# Substitutions in a minibinder against the SMG5 PINc domain

A phenylalanine on a strand of the human SMG5 PINc domain marks this site: the starting binder gathers loop, strand and helix residues around it, while pairing its own strands with the target's. All structures and outcomes here are computed predictions about the interface, not measurements.

Target sequence: RQLATSGRFIVIIPRTVIDGLDLLKKEHPGARDGIRYLEAEFKKGNRYIRCQKEVGKSFERHKLKRQDADAWTLYKILDSCKQLTLAQGAGEEDPSGMVTIITGLPLDNPSVLSGPMQAALQAA

Starting binder, 66 residues: QSFNFGGIQIISVKKGKKPEVELRPSGKGKNTYIFFFMPSKNDDDDKEDRIAVLFALFYIIKKYFN

Structure prediction before any mutation:
């Protein structure tokens, strides 16, 4: 509805979000509606809602534990966000506020996710 | 609750609470990207986190795209 000529909001939905919604649809009819809405927007070619398919081969597939899988997924998202800021031609400019990640993790204490999370922060 | 790591804002959402998300367009003519991250845990206790992400997704879409 709102169209700003500069500085637009782009929602990027990683494949893991779609997979999680698919798991939820059995218990929450709202998840099914959400999936249908997203698919309709993708088909319409909405440039402001995008699905992120594969996140570079540099991340590799692996046999990870569940905790490591969450950290790996977050790391892939952070790496993609960093590349997006570079691709916009920001250069050495401060990319503050260019990316917002909305998560369901209870991050009251960041040191709880210290291992792979710290590596992801250094990549930024 | 939100965190800022190297210019990337991370907002943790909880079930039953509206996400306190203040999205601000870049004043530099650049796009503001919003990524959703869903925990992959399959325990019943973690199901609530996935539901919180679902509601946050609808909230953002309703507020900024509809």
């Amino acid at each position: 509805r709102q169209l700003a000529t500069s500085g637009r909001f782009i929602v990027i939905i990683p494949r893991t979000v779609i997979d999680g919604l698919d798991l939820l649809k059995k218990e929450h009819p709202g998840a099914r509606d959400g999936i249908r809405y997203l698919e309709a927007e993708f088909k319409k070619g909405n440039r402001y809602i995008r699905c992120q398919k594969e996140v570079g081969k540099s991340f590799e597939r692996h046999k990870l534990k569940r905790q490591d899988a969450d950290a790996w997924t977050l790391y892939k998202i952070l790496d993609s966000c960093k590349q997006l800021t570079l691709a916009q031609g920001a250069g050495e400019e401060d990319p503050s506020g260019m990316v917002t990640i909305i998560t369901g993790l209870p991050l009251d204490n960041p040191s709880v996710l210290s291992g792979p999370m710290q590596a992801a922060l250094q990549a930024a | 609750q939100s965190f800022n790591f190297g210019g990337i804002q991370i907002i943790s959402v909880k079930k039953g609470k509206k996400p306190e998300v203040e999205l601000r367009p870049s004043g530099k003519g650049k796009n503001t990207y919003i990524f959703f991250f869903m925990p992959s845990k399959n325990d019943d206790d973690d199901k609530e986190d996935r539901i919180a992400v679902l509601f946050a997704l609808f909230y953002i879409i309703k507020k900024y795209f509809n």

Substituted residues always belong to the binder, and the partners they contact to the target.

## Valine 13 to isoleucine, tyrosine 64 to leucine

Swap in these two residues and predicted binding matches the starting design's. Strand residue Ile13 keeps valine's packing with Ile102 and backbone bond to Thr103, while helix residue Leu64 still meets Phe9. Similar hydrophobic contacts apparently suffice. The start remains the current lead.

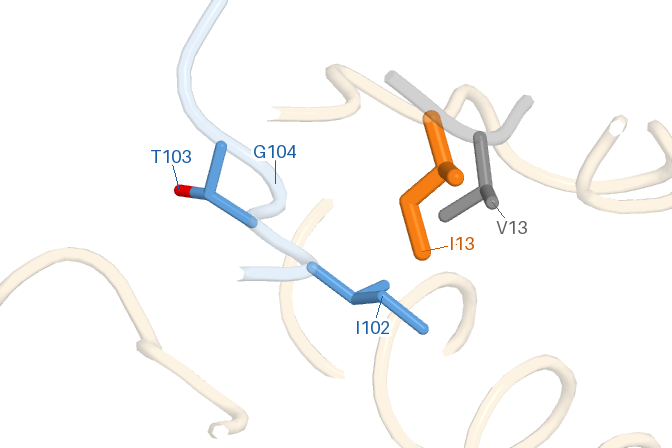
Valine 13 to isoleucine, with the old side chain gray, the new one orange, and target Ile102, Thr103 and Gly104 blue. Each close-up shows one of several predicted models, with close polar atoms joined by dashes; a bond that most other predictions lack is treated as absent in the text.

## Proline 25 to tyrosine, phenylalanine 37 to isoleucine

This pair makes no appreciable difference to modelled complex formation. Loop position 25 touches Phe9 either way. On the third strand, the smaller Ile37 gives up Asp70, Thr73 and Leu74 but adds Ile101 and a backbone bond to Gly104, possibly an even trade. Neither substitution is kept.

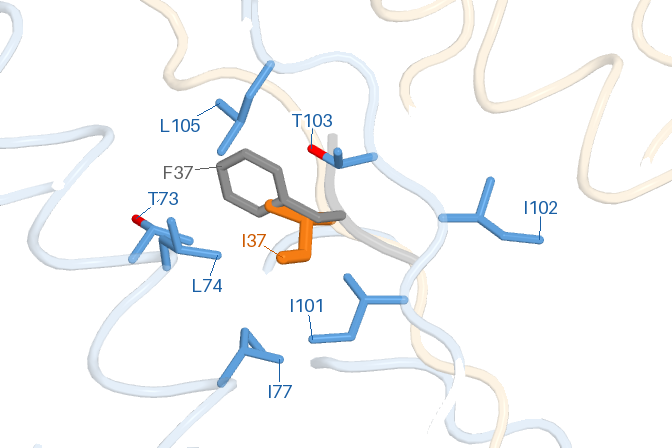
Phenylalanine 37 to isoleucine among target Thr73, Leu74, Ile77, Ile101 and Leu105.

## Phenylalanine 3 to lysine

This candidate is predicted to associate about as readily as the current lead, which stays. On the first strand, Lys3 loses the ring's contact with Pro110 but still lies against Leu107, plausibly through its hydrocarbon stem.

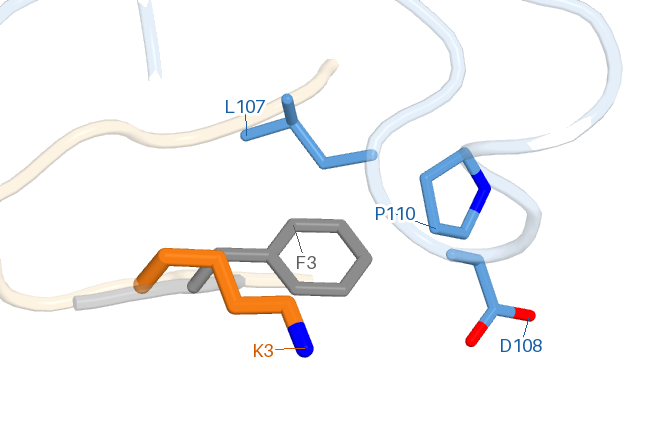
Phenylalanine 3 to lysine beside target Leu107, Asp108 and Pro110.

## Isoleucine 11 to glutamine, proline 39 to serine, serine 40 to leucine

Together, these substitutions are computed to be favorable, and the candidate becomes the current lead. In the loop after the third strand, Ser39 exchanges proline's packing against Gly104 and Leu105 for a hydrogen bond to Asp70, a role Ser40 previously filled. Leu40 retains the backbone bond to Asp70 and reaches Thr16 and Asp19 on a target helix. Strand residue Gln11 loses contact with Thr100 but preserves its backbone pairing. The loop seems to gain helix packing while still satisfying the carboxylate, though this candidate cannot apportion credit.

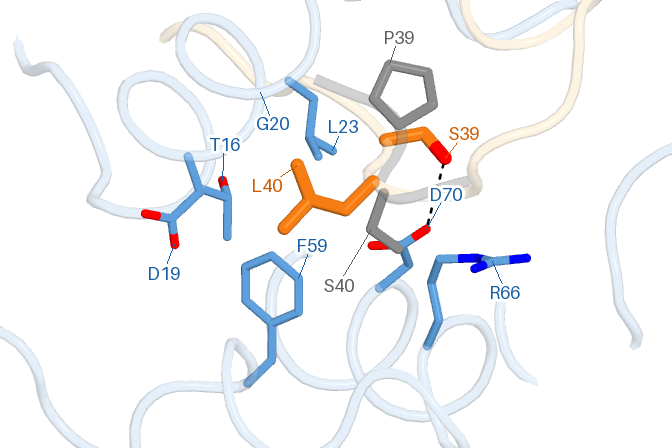
Serine 40 to leucine and proline 39 to serine near target Thr16, Asp19 and Asp70.

## Arginine 50 to phenylalanine, alanine 56 to valine

This variant should bind less tightly than the current lead and is dropped. Both helix positions gain packing: Phe50 adds Val17, Leu21 and Leu24 to arginine's contact with Gly20, and Val56 settles against Ile102, which alanine only grazes. Those gains do not explain the decline, although contacts disappear elsewhere, including binder Gln1 with target Asp108.

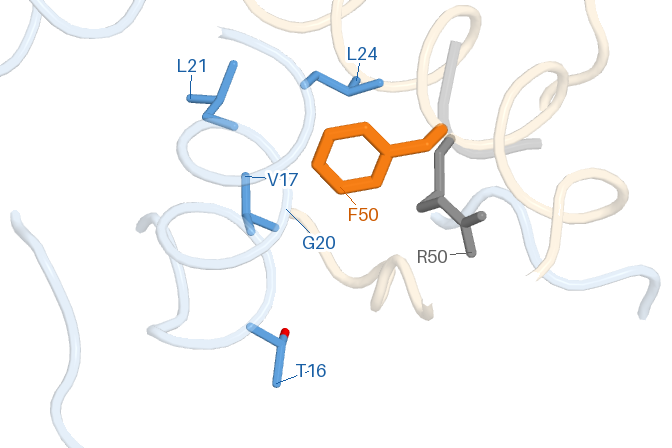
Arginine 50 to phenylalanine facing target Val17, Gly20, Leu21 and Leu24.

## Methionine 38 to tryptophan, lysine 41 to tryptophan, phenylalanine 65 to valine

The expected effect on affinity is detrimental, so none is retained. In the loop, Trp38 trades Leu21 for Leu24, and Trp41 firms up a marginal contact with Arg66. At the helix end, Val65 scarcely reaches the hydrophobic patch that phenylalanine covers: Phe9, Val11, Tyr48 and Ile49. Uncovering it is a plausible cost, but the bulky tryptophans may contribute.

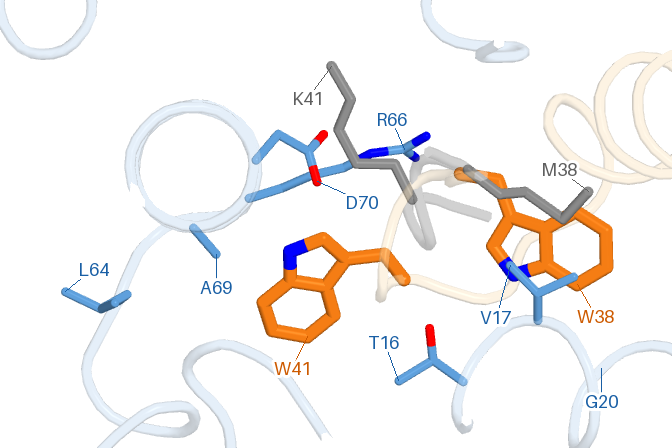
Methionine 38 to tryptophan and lysine 41 to tryptophan near target Val17, Gly20 and Arg66.

## Leucine 40 to serine

Put serine back and the binder ends up weaker in the model. Ser40 hydrogen-bonds to Arg61 but loses the packing against Thr16 and Asp19 and the backbone bond to Asp70. This isolated reversal supports a contribution from leucine to the earlier gain, and Leu40 stays.

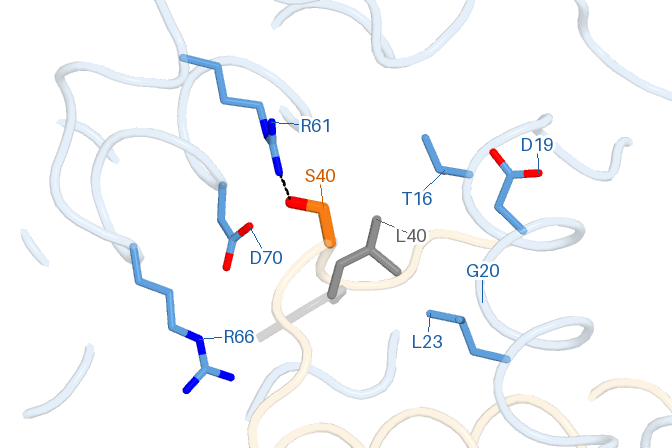
Leucine 40 to serine with target Thr16, Asp19, Arg61 and Asp70.

## Serine 26 to asparagine

The predicted consequence for complex formation is a slight gain, and Asn26 joins the current lead. Serine at this loop position only brushes Thr5 and Asp94, and asparagine only brushes Glu92, so the contacts offer no clear explanation.

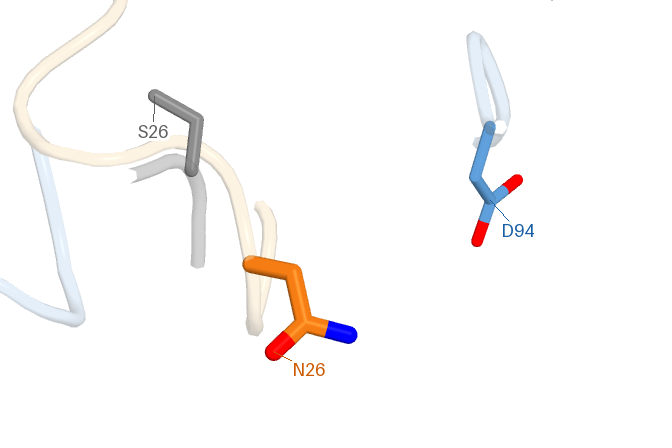
Serine 26 to asparagine near target Asp94.

## Asparagine 31 to proline

The proline candidate is expected to associate about as readily as the current lead and is not adopted. Just before the third strand, Pro31 keeps asparagine's contact with Ile10 and loses Arg8, suggesting that this loop position tolerates a rigid residue.

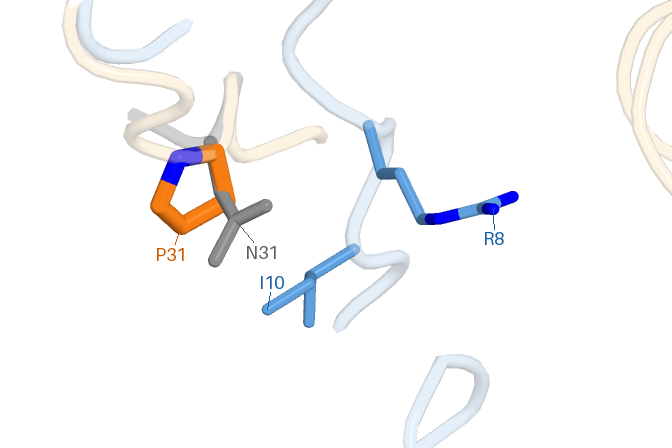
Asparagine 31 to proline beside target Arg8 and Ile10.

## Glutamine 11 to leucine, glycine 29 to leucine, lysine 30 to tyrosine

The model rates this combination unfavorable, and the current lead stands. Strand residue Leu11 adds packing with Thr100. In the loop, previously loosely engaged at these positions, Leu29 meets Ser6, while Tyr30 lies against Gln88, Glu92 and Met98 and bonds to the Asp94 backbone. However, binder Gly7 and Gln9 lose hydrogen bonds to target Met98 and Thr100, respectively. Disturbed strand pairing may outweigh the new packing, with no single substitution clearly responsible.

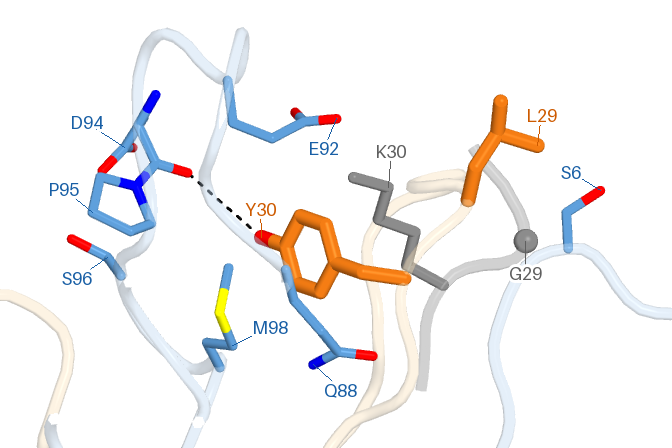
Lysine 30 to tyrosine and glycine 29 to leucine among target Ser6, Gln88, Glu92, Asp94 and Met98.

## Arginine 24 to tryptophan, aspartate 49 to glutamine

This variant is predicted to bind more tightly, and both substitutions enter the current lead. Loop residue Trp24 gives up arginine's salt bridge to Glu92 and bond to the Asp94 backbone. It keeps the Ser96 backbone bond and extends packing from Gly97 and Met98 to Gln88, Glu92 and Pro95. A broad, flat indole appears well suited to this proline- and glycine-containing target loop. Helix position 49 touches Gly104 before and after.

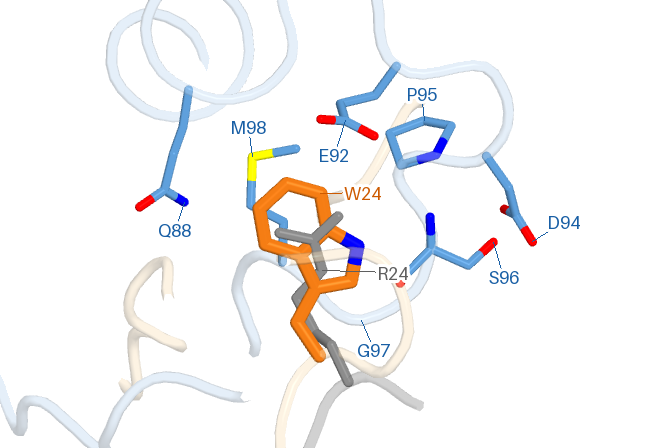
Arginine 24 to tryptophan against target Gln88, Glu92 and Asp94 through Met98.

## Leucine 40 to asparagine

The computed effect on affinity is detrimental, so leucine remains. Asn40 preserves the backbone bond to Asp70 and adds a hydrogen bond to the Thr16 backbone, but no longer packs against Thr16 and Asp19. As with serine, a polar contact seems a poor replacement for leucine's nonpolar bulk.

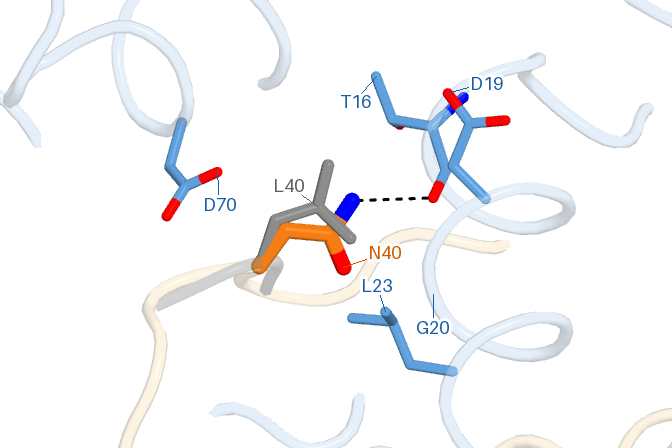
Leucine 40 to asparagine with target Thr16, Asp19 and Asp70.

## Tryptophan 24 to arginine

Restore arginine and the result is a weaker predicted binder. The Glu92 salt bridge returns, with hydrogen bonds to the backbone of Asp94, Pro95 and Ser96, but packing shrinks to Met98. Because Gln49 is unchanged, this isolates the benefit of Trp24, probably its surface coverage. Tryptophan stays.

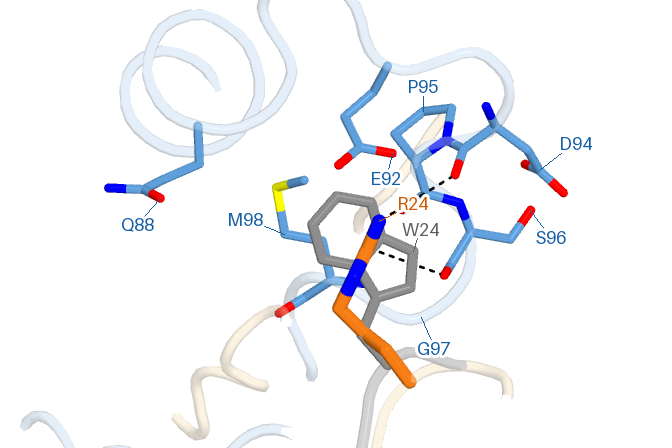
Tryptophan 24 to arginine beside target Glu92 and Asp94 through Met98.

## Phenylalanine 3 to isoleucine, asparagine 26 to alanine, phenylalanine 65 to leucine

These substitutions bring a loss in modelled complex formation and are discarded. Ile3 still meets Leu107, and position 26 remains peripheral. Leu65 holds Phe9, Val11 and Ile49 but loses Tyr48. That echoes the Val65 candidate and hints that an aromatic ring fits best here, although neither candidate changes position 65 alone.

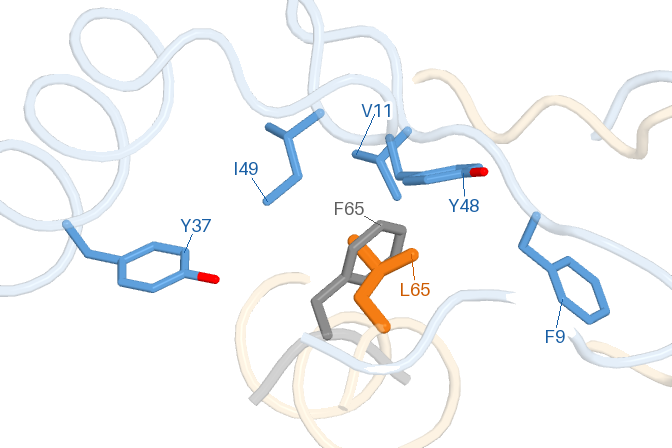
Phenylalanine 65 to leucine among target Phe9, Val11, Tyr37, Tyr48 and Ile49.

## Glutamine 1 to lysine

This candidate is predicted to associate less readily than the current lead and is set aside. At the start of the first strand, Gln1 rests against Asp108. Lysine could in principle pair with that carboxylate, yet it loses the contact and merely skims Leu107. A nearby opposite charge does not guarantee a salt bridge.

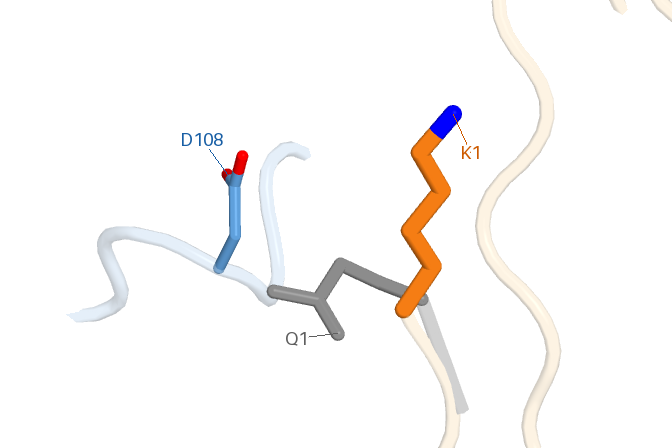
Glutamine 1 to lysine near target Asp108.

## The resulting design and what the target favors

The best design overall carries Gln11, Trp24, Asn26, Ser39, Leu40 and Gln49. It is predicted to bind far better than the start, with moderate confidence in the modelled interface.

Final binder: QSFNFGGIQIQSVKKGKKPEVELWPNGKGKNTYIFFFMSLKNDDDDKEQRIAVLFALFYIIKKYFN

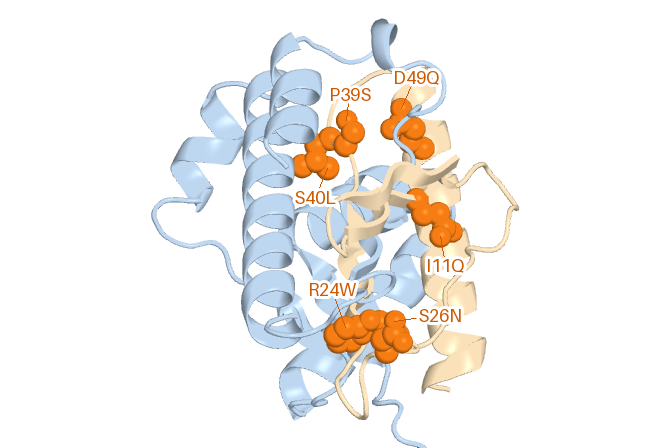
The final complex, with the target pale blue, the binder pale orange and side chains that differ from the start as orange spheres.

The predictions favor a binder whose second and third strands pair with the target's backbone, supported by hydrophobic side chains from binder Tyr33 through Phe37. On that foundation, the clearest preferences are a broad aromatic at position 24, covering the target loop around Pro95, and nonpolar leucine at 40, against target Thr16 and Asp19. Glutamine is preferred to lysine at position 1, and asparagine offers a small, unexplained advantage at 26.

Less certain, because they are never isolated, are a hydroxyl at 39 for target Asp70 and phenylalanine at 65 for the patch around target Phe9. Binder positions 3, 13, 25, 31, 37 and 64 accept some substitutions without evident gain.

The predictions argue against small polar residues at 40, arginine in place of Trp24, and assuming that added bulk helps: several candidates gain local packing yet fare worse while contacts elsewhere slip away.